# Designing a minibinder for a DUF86 protein

The target is a DUF86 domain-containing protein from Rhodospirillales.

Target sequence: MTADRAYLEHIREAIRRVMEYTATGRDDFFTRTLLQDGVIRNLEIIGEATKKLSPELRSQHSDLPWKNMAALRDVLIHNYLGVDLAIVWDVVVHRLPDVDHRIAAILNASVEDPNAAP

Starting binder sequence: GEEDLEKLKEILELMKEFYERLRKEDKGKADVIGYAIEMAEDVINGKIHPNAEENLKFMLKLALPKVKMAKKLKDPKARELRKQLYEKLKEAVQ

The predicted pose of the binder on its target:
Amino acid sequence: MTADRAYLEHIREAIRRVMEYTATGRDDFFTRTLLQDGVIRNLEIIGEATKKLSPELRSQHSDLPWKNMAALRDVLIHNYLGVDLAIVWDVVVHRLPDVDHRIAAILNASVEDPNAAP
Amino acid sequence: GEEDLEKLKEILELMKEFYERLRKEDKGKADVIGYAIEMAEDVINGKIHPNAEENLKFMLKLALPKVKMAKKLKDPKARELRKQLYEKLKEAVQ
């Protein structure tokens, strides 16, 4: 497993946690600080992992919003309370599912070893 | 359109000038501006990204409050550039 694959898997896991934390809906997210903190922390994880991806991988998949993902982390770590929670919610609902789907496609493009034995 | 592209080029030049001065006083805010510069260059240079304009608009929305909050710069030219850039960004993220 390459370092890029490990970081891509970390991004997917963080997205999964965000989806779990927001499963109870928008009103809960805007009301409960625990959910807000959990989502924000995982967005930071996503951005950090994105920064560690090789330039080669990012250029091969330049249709993914790598720069936005990294920038969001930088905004959040300096003063996340100053970030509009509506923007965070929009990322969760409208951007993360597409990102996850596209990362899954990258990971599934690899060829499994045909000689693998049980 | 063509008018939007010319406005983006103006914003890019302001961001570049502001970035060079801002990074001497506030690296954290400068880094956010740096991302916006790179993405604006991608759009202007015609990079084929299906979401390039939408992604740029999102980035400018993230940058706008950082430009707004960069009020206490020691460099007088940086203060002037901040005011100009803030007005242009506010209009662009409309």

The site on the target is mostly helical. It has a nonpolar patch, including A70, A71, L72, V75, I87 and V91, alongside the polar or charged K67, N68, D74, N79 and R95. The 94-residue binder faces it with its second and third helices.

Every structure and effect described here comes from computational prediction rather than measurement. Each variant is built on the running best, initially the starting binder, and compared with it.

## Y35R

What is the verdict on Y35R?

Result: Detrimental, as modelled. On binder helix 2, Y35 rests against target A70 and A71 and hydrogen-bonds to D74. With arginine, the binder has no reliable placement. Although arginine could pair with D74, the alanines probably suit an aromatic ring better.

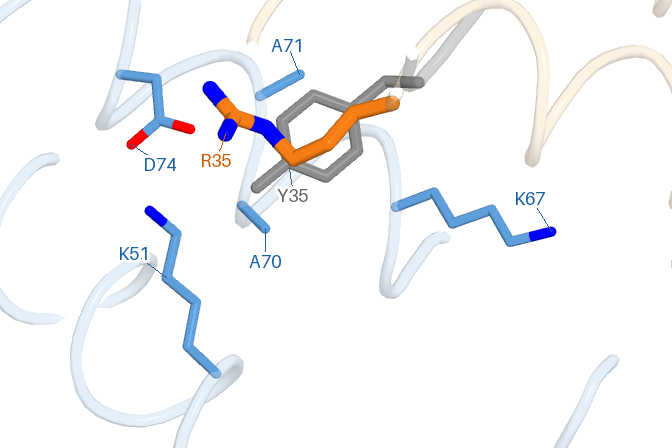
Y35R is laid onto the earlier pose, with the old side chain gray, the new one orange and target residues, including A70, A71 and D74, blue. Dashes in these pictures mark polar contacts in a single prediction; a bond that most other predictions lack is treated as absent in the text.

## N51I

Would the binder bind better or worse after N51I?

Result: Worse, the prediction says. The binder's loop residue N51 only grazes target R102, yet isoleucine leaves the docking uncertain. So faint a contact does not explain the loss.

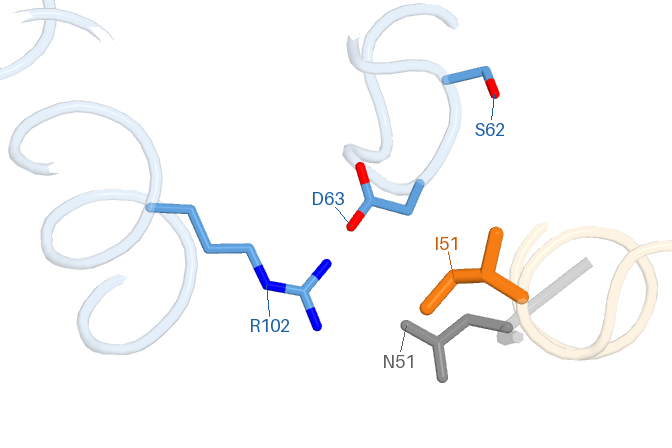
N51I is shown with target S62, D63 and R102.

## M39E

True or false: does M39E strengthen binding?

Result: False; predicted binding weakens. M39, on binder helix 2, lies against target K67 and N68, and the variant finds no dependable fit. Even beside a lysine, a carboxylate may be costly to bury where methionine packs.

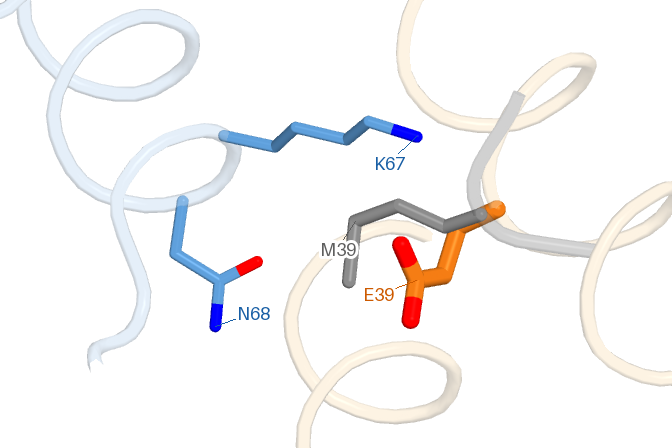
M39E appears beside target K67 and N68.

## A52T

Which binds more strongly, A52T or the running best?

Result: The running best is expected to. A52, on binder helix 3, has no lasting target contact, so contacts cannot explain the variant's uncertain placement. Threonine's branched side chain might disturb the helix.

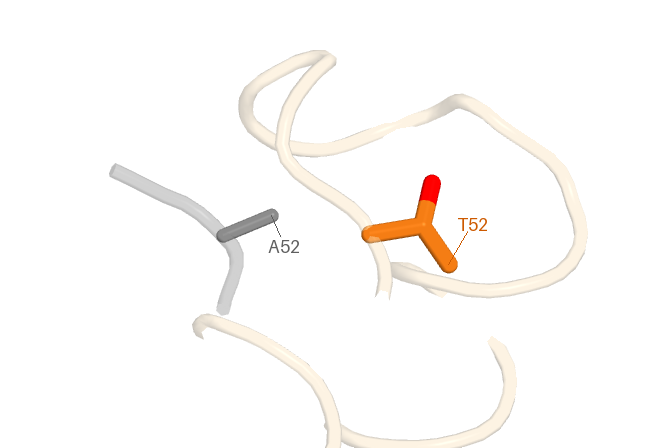
A52T is laid onto the earlier pose, with no target residue close enough to draw.

## E38R and F58V

What is the verdict on E38R with F58V?

Result: Detrimental in the prediction. On binder helix 2, E38 forms a salt bridge with target K67, while F58 on helix 3 nestles among target N68, I87, V91 and R95. The variant cannot be placed with confidence. Arginine may repel K67 and valine may leave a gap, but their effects cannot be separated.

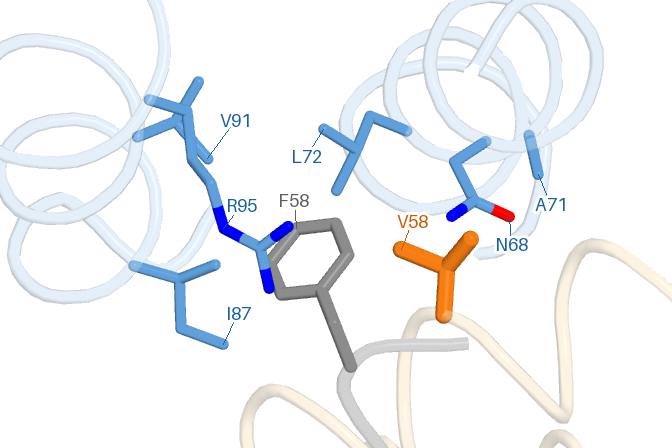
F58V is shown among target N68, I87, V91 and R95.

## E38Q and N55S

Does the binder hold on more or less tightly after E38Q and N55S?

Result: Less tightly, as computed, with no clear binding arrangement. Glutamine removes the charge that binder E38 offers target K67. Serine shortens N55 on binder helix 3, which brushes target P65, N68 and R95. Either swap, or both, could be responsible.

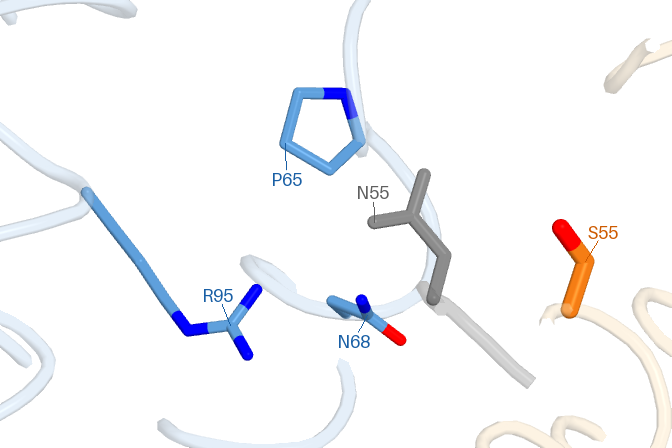
N55S is overlaid on the earlier pose near target P65, N68 and R95.

## M59E

Is it true that M59E strengthens binding?

Result: No; modelled binding gets weaker. M59, on binder helix 3, sits against target N68 and A71. Glutamate leaves the complex unresolved, plausibly because its charge would lose water without gaining a good partner.

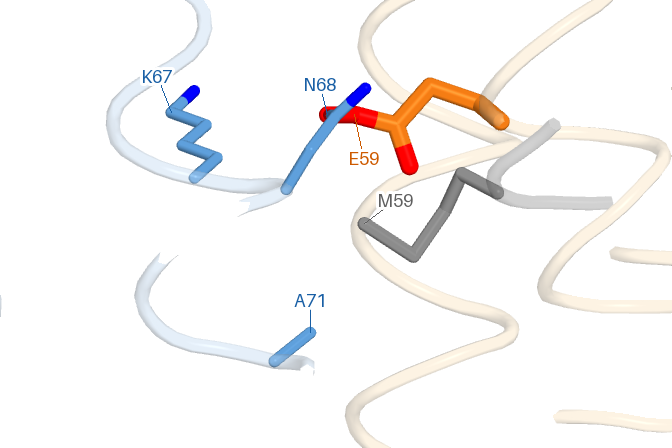
M59E appears with target K67, N68 and A71.

## G28T and D42W

Which ranks higher, G28T with D42W or the running best?

Result: The running best has the stronger predicted binding. On binder helix 2, G28 skims target H78 and D42 forms a salt bridge with target K67. The variant has no trustworthy pose. Crowding at 28 or the lost charge at 42 could contribute, but neither swap is tested alone.

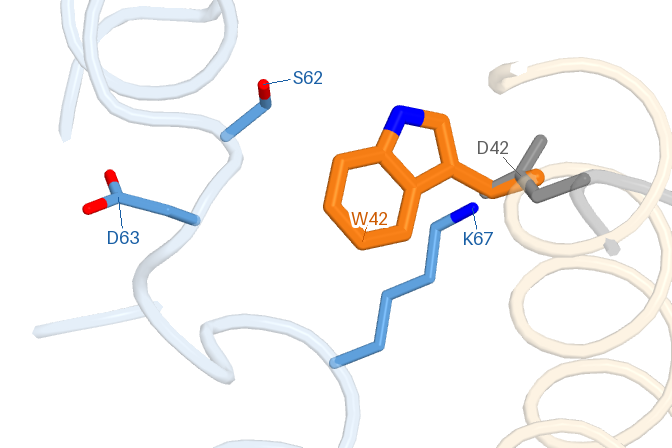
D42W is laid onto the earlier pose beside target S62, D63 and K67.

## K66R

What is the verdict on K66R?

Result: Neutral, as predicted, so the running best keeps K66. Both side chains reach from binder helix 3 to target V75, and their similar length and charge may make them interchangeable. Binder Y35 loses contact with target A70 at no evident overall cost.

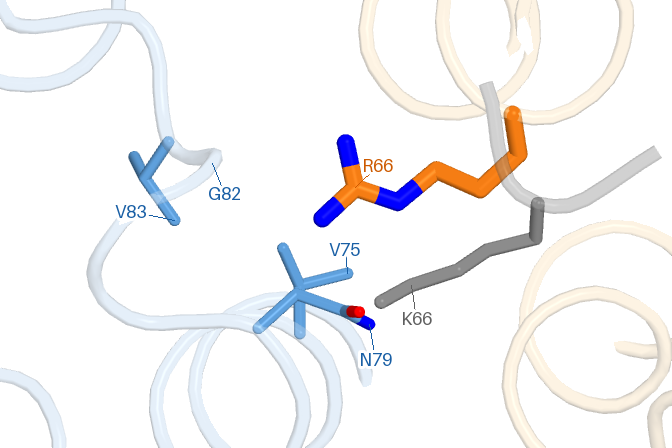
K66R is shown with target V75, N79, G82 and V83.

## N51W

Would the binder bind better or worse after N51W?

Result: Worse, by computation. Binder N51's light touch on target R102 gives way to an uncertain docking. Since isoleucine also does worse, this loop may prefer a small polar residue, though the contacts do not establish why.

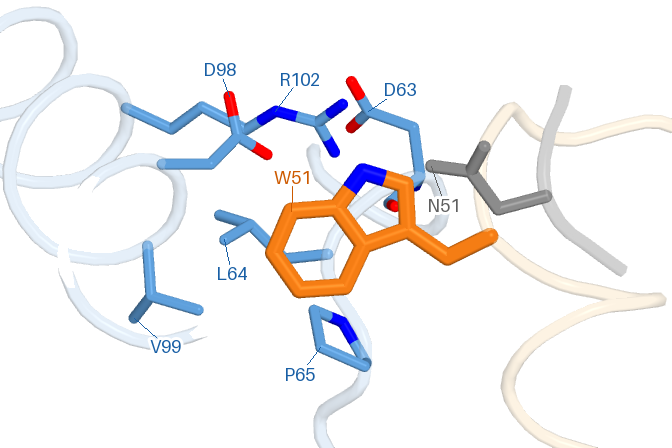
N51W is overlaid on the earlier pose near target D63, P65 and R102.

## F58W

True or false: does F58W tighten binding?

Result: False; predicted binding is essentially unchanged, and F58 stays. Tryptophan keeps target N68, V91 and R95 but trades I87 for P65. Binder V32 gains packing against target D74, and binder N55 against target P65. Meanwhile binder L62 loses target L72, and binder K61 nears the like-charged target R95. These changes may cancel.

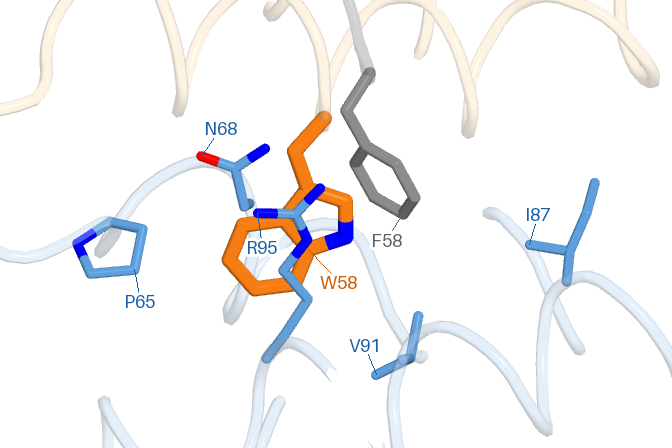
F58W appears among target P65, N68, I87, V91 and R95.

## V32A

Which holds the target more strongly, V32A or the running best?

Result: The running best, as modelled. V32, on binder helix 2, leans on target V75. Alanine is probably too short to preserve that nonpolar contact, and the binder's position becomes unreliable.

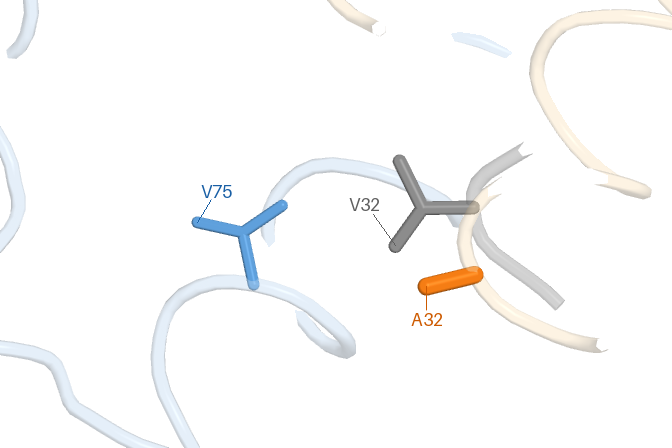
V32A is laid onto the earlier pose beside target V75.

## D42E and P65H

What is the verdict on D42E with P65H?

Result: Highly beneficial in the prediction, and this variant becomes the running best. Binder E42 retains the salt bridge to target K67. On binder helix 3, P65 makes no consistent contact with the target, whereas H65 meets target V75 and N79.

Elsewhere, binder V32 shifts from target V75 to A71, binder Y35 loses its hydrogen bond to target D74, and binder M39 leaves target N68. Replacing proline may relax the helix while adding contact, and glutamate's extra reach may suit the bridge. Neither swap can take the credit alone.

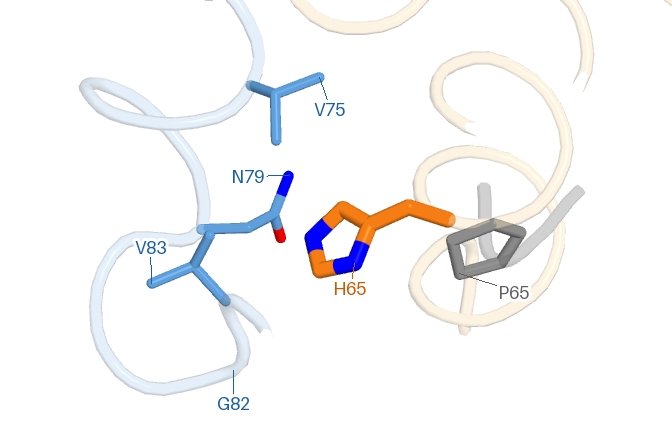
The binder's P65H is shown with target V75, N79, G82 and V83.

## F58E

Does the binder fare better or worse with F58E?

Result: Far worse, the prediction says. The binder's ring contacts target N68, I87, V91 and R95, while glutamate yields no convincing pose. A possible pairing with R95 apparently cannot replace aromatic packing on this partly nonpolar surface, consistent with tryptophan being tolerated.

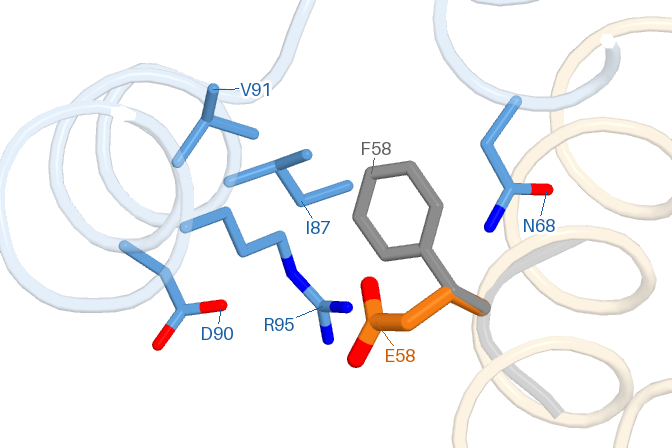
F58E is overlaid on the earlier pose among target N68, I87, D90, V91 and R95.

## D31S

True or false: does D31S strengthen binding?

Result: True; predicted binding improves, and the swap is carried forward. On binder helix 2, D31 puts a negative charge near target D74. Serine hydrogen-bonds to D74 instead, probably turning repulsion into attraction. Binder V32 also regains target V75.

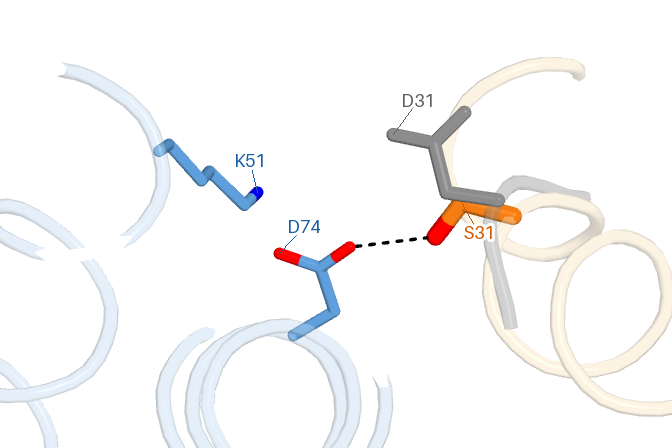
D31S appears with target K51 and D74.

## V32A alongside S31

Which binds more strongly now, V32A or the running best?

Result: The running best, by a large computed margin. Binder V32 now fits against target A71 and V75, whereas alanine scarcely reaches V75. The updated interface still seems to need valine's bulk.

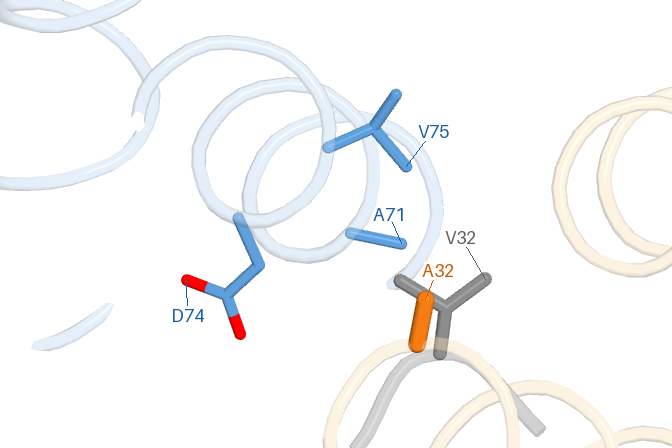
V32A is shown with target A71, D74 and V75.

## V32T

What is the verdict on V32T?

Result: Strongly detrimental, as modelled. Binder V32's packing against target A71 and V75 fades to glancing contacts with A71, D74 and V75. Threonine has nearly valine's shape, with a hydroxyl replacing a methyl, so nonpolar character seems to matter as well as size.

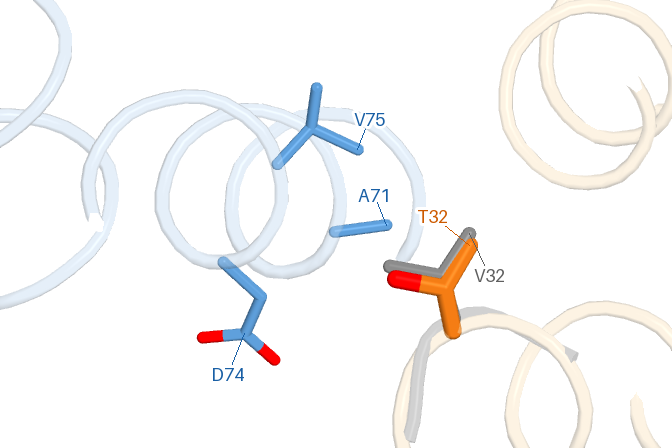
V32T appears beside target A71, D74 and V75.

## K66T

Would the binder bind better or worse after K66T?

Result: Better, as predicted, giving a new running best. Binder K66 presses on target V75, while threonine only brushes V75 and N79. Binder V32 trades target A71 for D74. These contacts do not readily explain the gain. Since arginine matches lysine, shedding a long, positive side chain may be what helps.

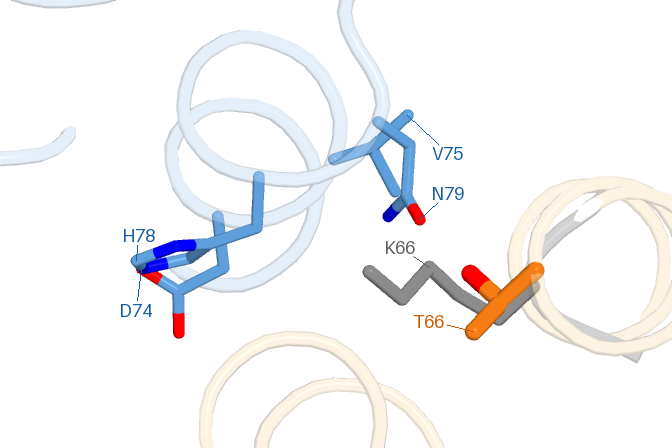
K66T is shown with target D74, V75, H78 and N79.

## What does this target want from a binder?

The overall best carries D31S, D42E, P65H and K66T. It is predicted to bind far better than the start, with a confidently modelled interface.

Final binder sequence: GEEDLEKLKEILELMKEFYERLRKEDKGKASVIGYAIEMAEEVINGKIHPNAEENLKFMLKLALHTVKMAKKLKDPKARELRKQLYEKLKEAVQ

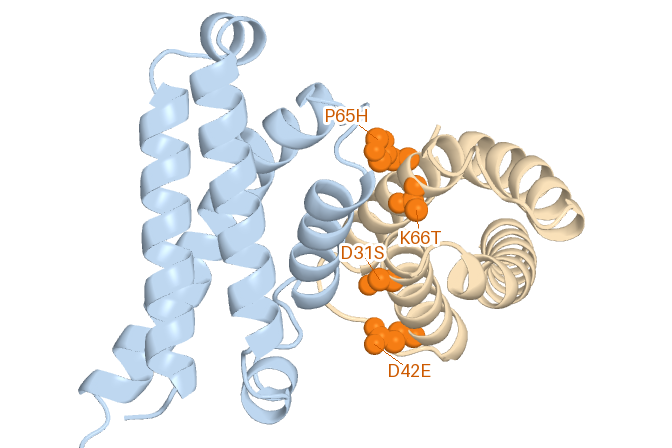
The final complex has the target in pale blue, the binder in pale orange and the side chains that differ from the start as orange spheres.

The predictions favor a nonpolar center: binder V32 against target V75, Y35 over target A70 and A71, M59 beside target A71, and an aromatic ring at binder position 58 near target V91. Binder L62 also covers this patch but is never varied. At binder position 39, methionine is preferred to glutamate in the starting design.

Around that center, they favor a small, neutral hydrogen-bonding residue at binder position 31, facing target D74, and threonine over lysine at 66. Binder E42, bridging to target K67, and H65, against target N79 and G82, are favored as a pair. Support for keeping binder E38 and N55 comes only from combined swaps.

The predictions argue against putting charge into the binder's packing positions, shrinking V32 or making it polar, and facing target D74 with an acid at position 31. They also favor keeping binder N51 and A52, where larger side chains do worse even though the original residues make little or no contact with the target.